# Side-chain substitutions in a nanobody designed against an acyl carrier protein

The binder covered a largely nonpolar, mostly helical surface of an acyl carrier protein from Streptosporangiaceae, where aromatic and aliphatic side chains lay among small polar groups and a glutamate. The binder was a 120-residue nanobody (VHH) with three binding loops, CDR1 to CDR3. All structures and binding effects reported here were computed, and none was measured.

Target sequence, possibly one domain of the protein: MTELEELIGDVISAVGGLSPPVDAVFFESGVTSVMLPALHEKIRRRTGRDFPLTAFFAHPTIRSLAAYLDGPLAAPEPLNDRPQGLAAARRNLRAQLMQRKG

Starting design: QVQLQESGGGLVQAGGSLRLSCAASGRIGIINFMAWFRQTPGKEREFVAAILFDLGLPLYADSVKGRLTISRGNAKNTVSLQMNVLKPDDTAVYYCAANVQSGSKNKFYWGQGTQVTVSS

Folding the sequences together gives this model.
Amino acid sequence: MTELEELIGDVISAVGGLSPPVDAVFFESGVTSVMLPALHEKIRRRTGRDFPLTAFFAHPTIRSLAAYLDGPLAAPEPLNDRPQGLAAARRNLRAQLMQRKG
Amino acid sequence: QVQLQESGGGLVQAGGSLRLSCAASGRIGIINFMAWFRQTPGKEREFVAAILFDLGLPLYADSVKGRLTISRGNAKNTVSLQMNVLKPDDTAVYYCAANVQSGSKNKFYWGQGTQVTVSS
């Protein structure tokens, strides 16, 4: 079990009191949709890795999510993550960072 | 046991629109979320959109943001996927999925899929 796998498992345990196996689908193991914002925040804070909330659906196991986070996420995501003006993307990111106050 | 039935697929020209629908039936406890995935031959199944029932929160893959809208349907335990400005790259089999709470366990169900073909 990798460091990222252990970290994700620890966060799931802290938020929901759950201990899913690393290959079990989150949503079949007791993780609910209302838990996802908290899981997202805590994993981002502990790893320093920025990832979309949709990653829980695209990589729905501890192992697959850990593999995704261990990939090319070492740098911050580009500010322009859809085809719209750069100024709008920068405003959205700045507001997000000010809310986190990390 | 939950059954998912998709409808609304078909052939459409690029730039056109389709509306997919998915209805859950059977022993439906509490739906945590419903989602759409898609698959093209030779590729892995890809997340498209989800709607979290408790939060009322829609989520979208980056590849479809601004063009697709997931919403709960008029009928109970139904979701729709409004697909606008369709591109040939959107051609795929679209699968409905549901995460349903059954007692203390959540179960994840898949539909049979509906073909969407976008001609250039």

Numbering was sequential along each chain, without an antibody scheme. At the start, binder F33, F47, A50, L52 and L59 surrounded target F57. Part of CDR2 lay against target V34 and P37, and CDR3 reached target F27 and E28. Each mutant was made from, and compared with, the best design up to that point, called the working design.

## CDR2 and CDR1 over the target's helices

The first substitution was L to F at position 55, where the CDR2 leucine had packed against target V34 and P37. The modelled interface improved, and this mutant became the working design. The binder settled into a different pose, with its F55 against target L93 and Q96. Binder N106 gained contact with target T32 and binder W110 hydrogen-bonded to target E28, while binder N32 lost its backbone hydrogen bond to target S33 and binder D54 left target V34. The larger ring may have reached more nonpolar surface, but its contribution could not be separated from the rearrangement.

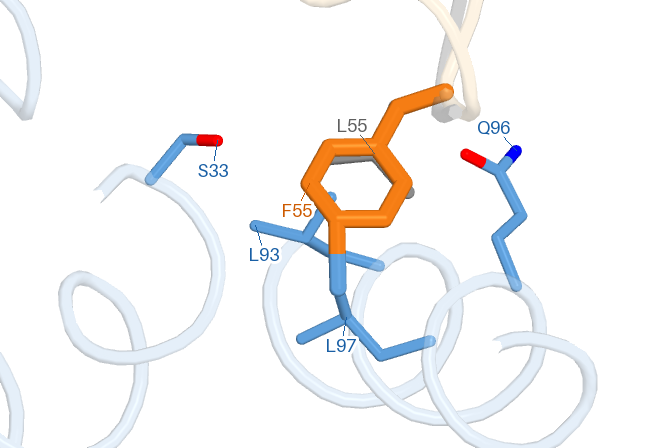
L to F at binder position 55 near target S33, L93, Q96 and L97, with the old binder laid onto the new pose, the old side chain gray, the new one orange and target residues blue. Throughout, dashed lines are the polar contacts of just the one model drawn; a bond that most other predictions lack is treated as absent in the text.

In CDR1, F to Y at position 33 added a hydroxyl to a ring that rested on target F27 and F57. A large predicted loss followed, and the mutant could not be placed reliably on the target. The hydroxyl may have lacked room or a hydrogen-bond partner among these aromatic rings.

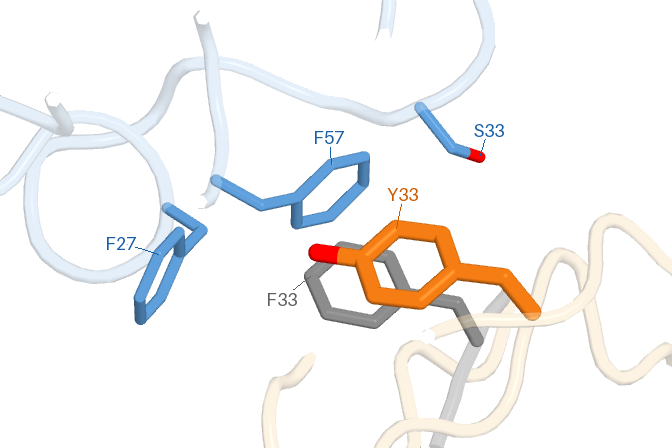
F to Y at binder position 33, with target F27, S33 and F57.

L to Y at position 52 replaced a CDR2 leucine that touched target S33. The modelled interface deteriorated sharply, leaving no dependable binding geometry. A long, rigid tyrosine was perhaps too bulky for the space the leucine had filled.

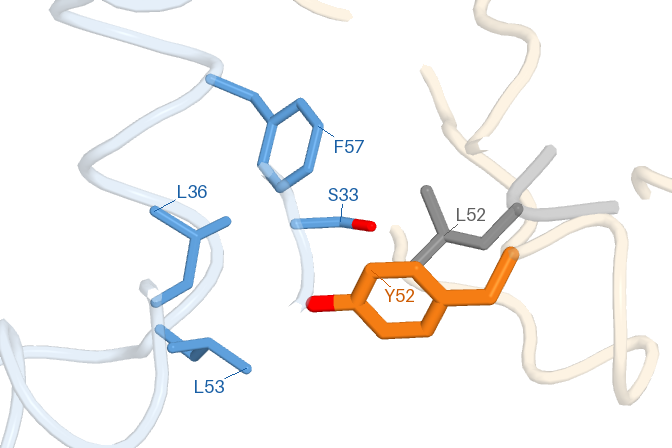
L to Y at binder position 52, with target S33, L36, L53 and F57.

## Around target T32 and S33

The CDR3 asparagine lying against target T32 was changed next, N to L at position 106. The result was a predicted loss. The leucine touched target G30 as well as T32, the binder N32 backbone bond to target S33 returned, and binder D54 and F55 met target V34 and P37, respectively. However, binder W110 lost its hydrogen bond to target E28. That loss may have mattered, or a purely nonpolar group may have suited this polar loop less well than an amide.

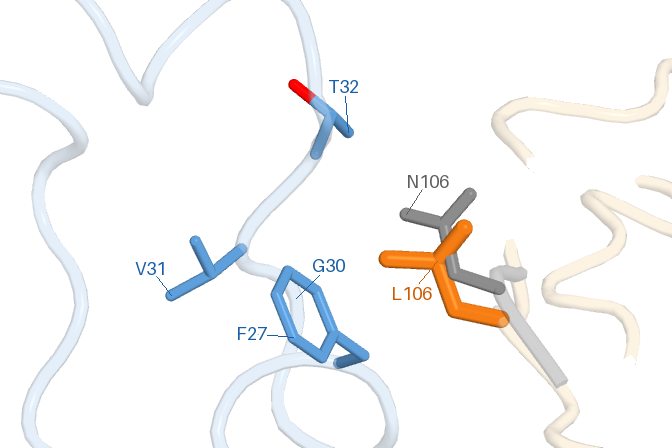
N to L at binder position 106, with target F27, G30, V31 and T32 and the old binder laid onto the new pose.

F to M at position 33 exchanged the ring contacting target F27 and F57 for a flexible chain. The modelled interface deteriorated. Methionine kept target F57 but not F27, and the binder moved: its L52 left target S33, and its F55 traded target L93 for P37. Nonpolar character alone apparently could not replace a broad, flat ring.

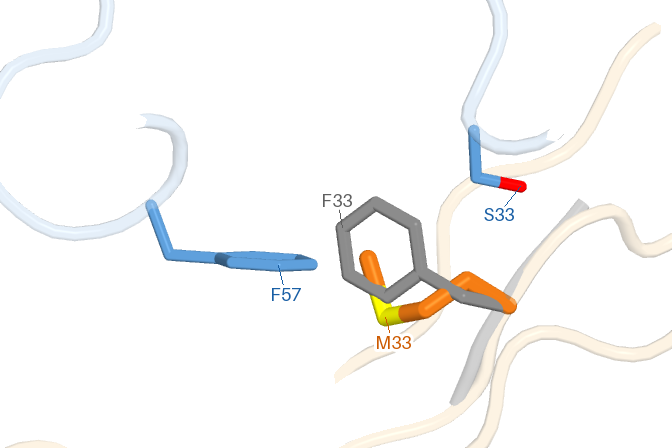
F to M at binder position 33, with target S33 and F57 and the old binder laid onto the new pose.

N to V at position 32 altered a CDR1 residue that was hydrogen-bonded to target T32. The predicted loss was large, and the binder's placement became uncertain. Valine has no side-chain hydrogen-bonding group, and its branching near the backbone may also have disturbed the loop.

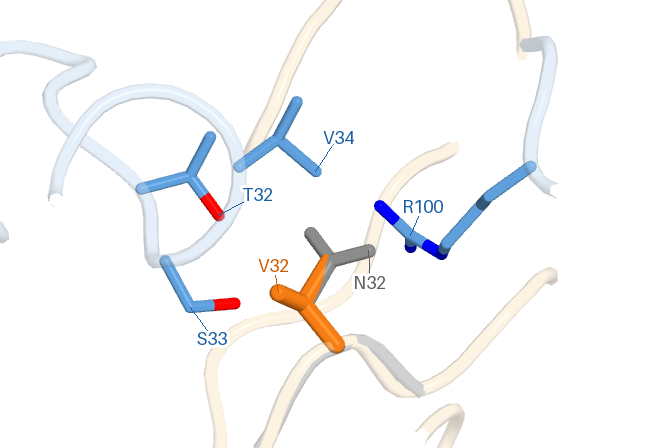
N to V at binder position 32, with target T32, S33, V34 and R100 and the mutant laid onto the earlier design's pose.

N to D at position 106 turned the amide beside target T32 into a carboxylate of nearly the same shape. The modelled interface deteriorated markedly. Aspartate still touched target T32, although the pose changed, so the contacts offered little explanation. A negative charge may have been costly to shield from water there, particularly with target E28 in the vicinity.

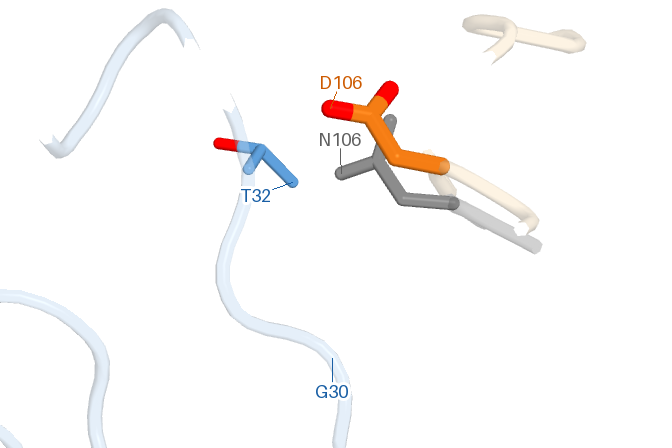
N to D at binder position 106, with target G30 and T32.

I to E at position 31 changed a CDR1 residue with no consistent target contact. This produced a predicted loss. In an altered pose, the glutamate residue formed backbone hydrogen bonding with target S33 and packed against V34. Binder N32 regained its backbone bond to target S33 and binder F55 moved from target L93 to P37, but binder N106 left target T32. The new contacts may not have repaid the cost of placing a charge beside a valine.

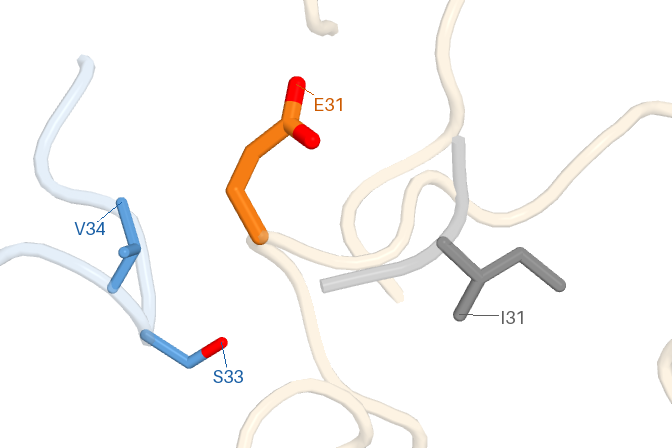
I to E at binder position 31, with target S33 and V34 and the old binder laid onto the new pose.

## The face around target F57

F to L at position 33 put a branched aliphatic group in place of the ring that met target F27 and F57. A large predicted loss resulted, with no well-defined complex. Leucine is shorter and not flat, and probably could not cover the same surface.

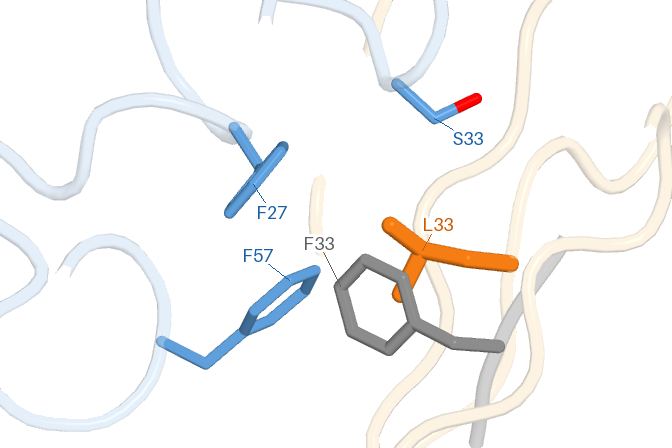
F to L at binder position 33, with target F27, S33 and F57.

The CDR2 leucine resting on target T54 and F57 was enlarged by the substitution L to W at position 59. The modelled interface deteriorated severely, and no trustworthy pose emerged. The indole may have crowded the helix against which the leucine had fitted.

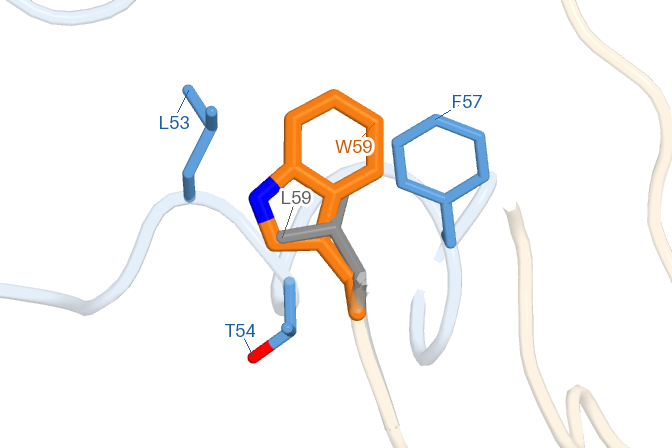
L to W at binder position 59, with target L53, T54 and F57 and the mutant laid onto the earlier design's pose.

F to S at position 33 reduced the side chain packed against target F27 and F57 to a small polar group. The predicted loss was again large. Serine only grazed target S33 and F57, and binder L52 lost target S33. Binder N32, D54 and F55 picked up contacts with target S33, V34 and P37, respectively, but these probably could not offset the gap left by the ring.

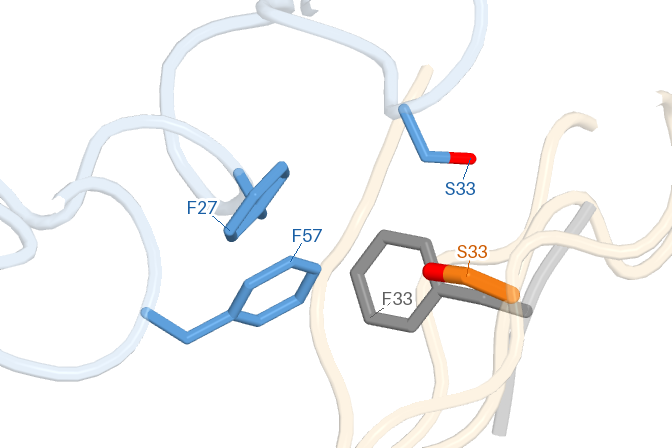
F to S at binder position 33, with target F27, S33 and F57.

## CDR3 and CDR1 around target F27

N to Q at position 99 lengthened a CDR3 side chain that, in the working design, packed against and hydrogen-bonded to target T32. The mutant showed a predicted gain and became the working design, now carrying F55 and Q99. Glutamine hydrogen-bonded to the backbone of target F27 and V31, suggesting that the extra methylene brought its amide within reach of both. Binder N32, D54 and F55 also regained their contacts with target S33, V34 and P37. Those had returned in poorer mutants too, so they were unlikely to explain the gain alone.

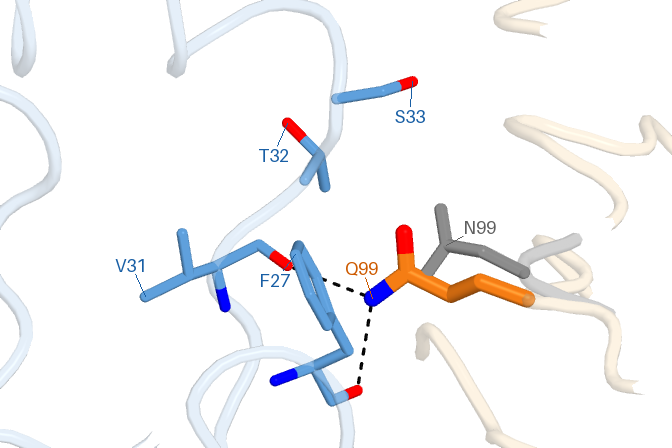
N to Q at binder position 99, with target F27, V31, T32 and S33.

In this background, the phenylalanine touching target F27, S33 and F57 underwent the substitution F to Q at position 33. The modelled interface deteriorated greatly. Glutamine retained only target F57, and as the binder repositioned, its F55, L59 and N106 lost target V34, L53 and T32, respectively. The spread of these losses suggested that the ring had helped seat the whole binder.

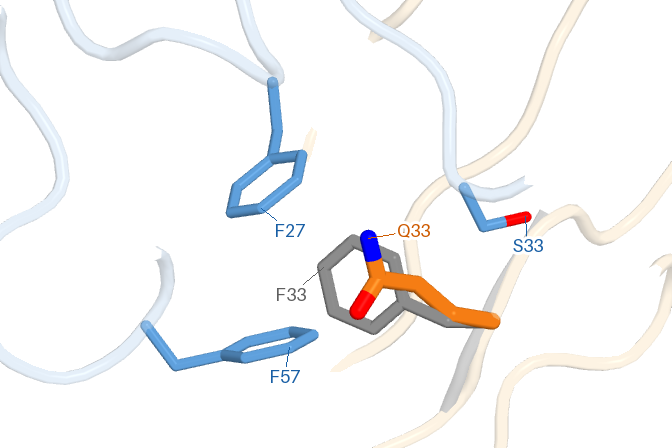
F to Q at binder position 33, with target F27, S33 and F57 and the old binder laid onto the new pose.

F to H at position 33 offered target F27, S33 and F57 a smaller, more polar ring than the phenylalanine they had contacted. There was a predicted loss, though a milder one than with glutamine. Histidine kept the same partners, so contacts alone did not account for it. Its flat shape probably preserved the fit, while its nitrogens were less suited to burial.

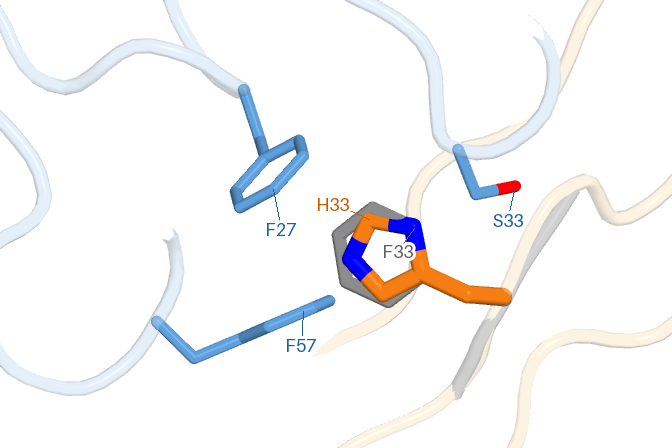
F to H at binder position 33, with target F27, S33 and F57 and the old binder laid onto the new pose.

N to R at position 106 replaced the amide against target T32 with a long, positively charged side chain. The modelled interface deteriorated, even though arginine touched target G30 and T32 and hydrogen-bonded to the G30 backbone. Immobilizing and partly desolvating it may have cost more than the bond returned. With leucine and aspartate also poorer, this position appeared to prefer a compact, neutral, polar group.

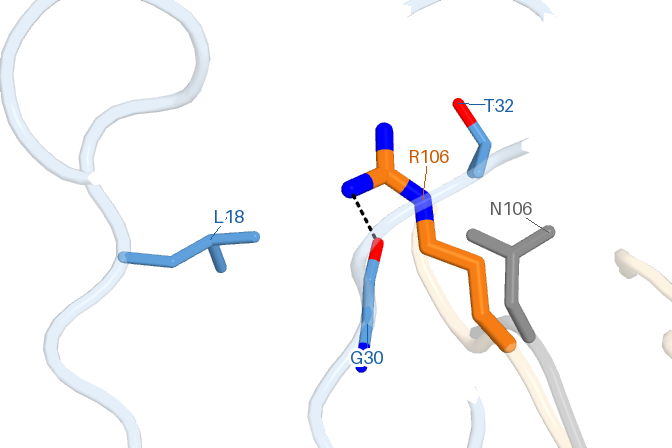
N to R at binder position 106, with target L18, G30 and T32.

Q to D at position 99 changed the residue bonded to the backbone of target F27 and V31. The outcome was a large predicted loss, without a credible docked arrangement. Aspartate is shorter, charged and unable to donate side-chain hydrogen bonds. Because the similarly short asparagine had been tolerated, the charge or the missing donor seemed the likelier cause.

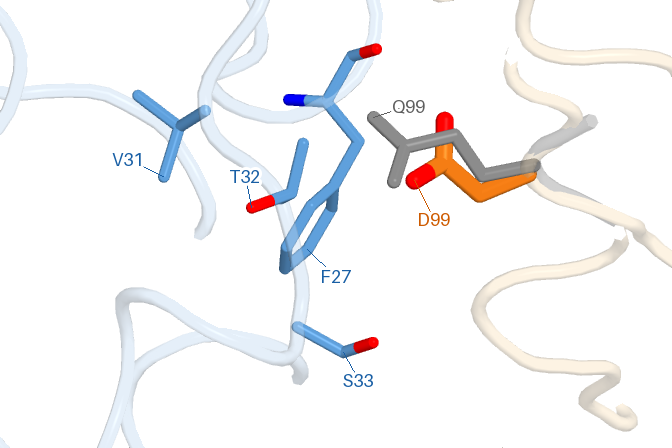
Q to D at binder position 99, with target F27, V31, T32 and S33 and the mutant laid onto the earlier design's pose.

F to Y at position 108 added a hydroxyl to the CDR3 ring lying on target F27 and E28. The modelled interface improved, and the substitution was kept. Tyrosine preserved those contacts and extended to target V25. No new hydrogen bond was seen, so the benefit may have come from added packing at an edge where the hydroxyl could remain solvated.

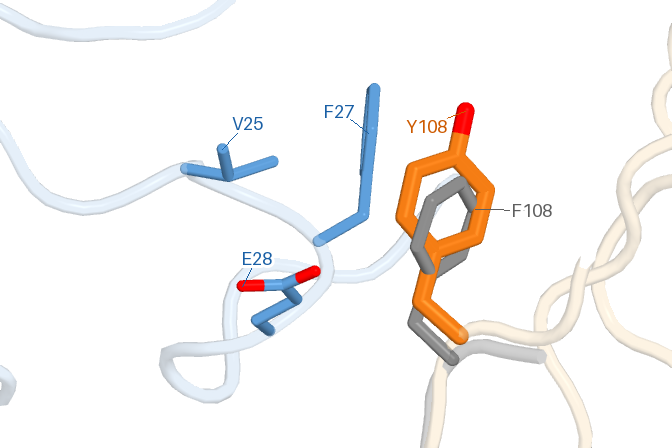
F to Y at binder position 108, with target V25, F27 and E28.

## The interface as a whole

The best design combined L to F at position 55, N to Q at position 99 and F to Y at position 108. It showed a large predicted gain over the start, and its interface was modelled with confidence. Binder F55 lay on target V34 and P37; its earlier contacts with target L93 and Q96 were no longer evident.

Final design: QVQLQESGGGLVQAGGSLRLSCAASGRIGIINFMAWFRQTPGKEREFVAAILFDFGLPLYADSVKGRLTISRGNAKNTVSLQMNVLKPDDTAVYYCAAQVQSGSKNKYYWGQGTQVTVSS

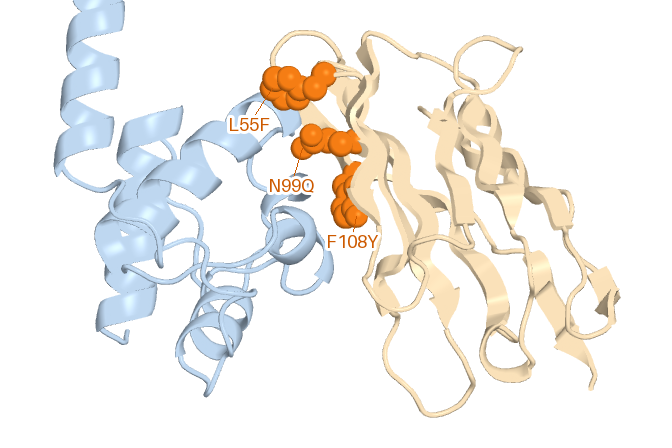
The final complex, with the target pale blue, the binder pale orange and the side chains that differ from the start as orange spheres.

The predictions favored a closely fitted nonpolar core over target F27 and F57, centered on phenylalanine at binder position 33, where every replacement tried was poorer. Leucines at binder positions 52 and 59 flanked target F57, supported by framework F47 and CDR2 A50, which were never varied. Toward the edges, the models preferred phenylalanine at binder position 55 over target V34 and P37, and tyrosine at binder position 108 over target V25, F27 and E28.

Along the target stretch from F27 to S33, the predictions favored neutral amides: glutamine at binder position 99 to reach the target backbone, and asparagine at binder positions 32 and 106. They disfavored bulky aromatics at binder positions 52 and 59, acidic residues at 31, 99 and 106, valine at 32, and leucine or arginine at 106.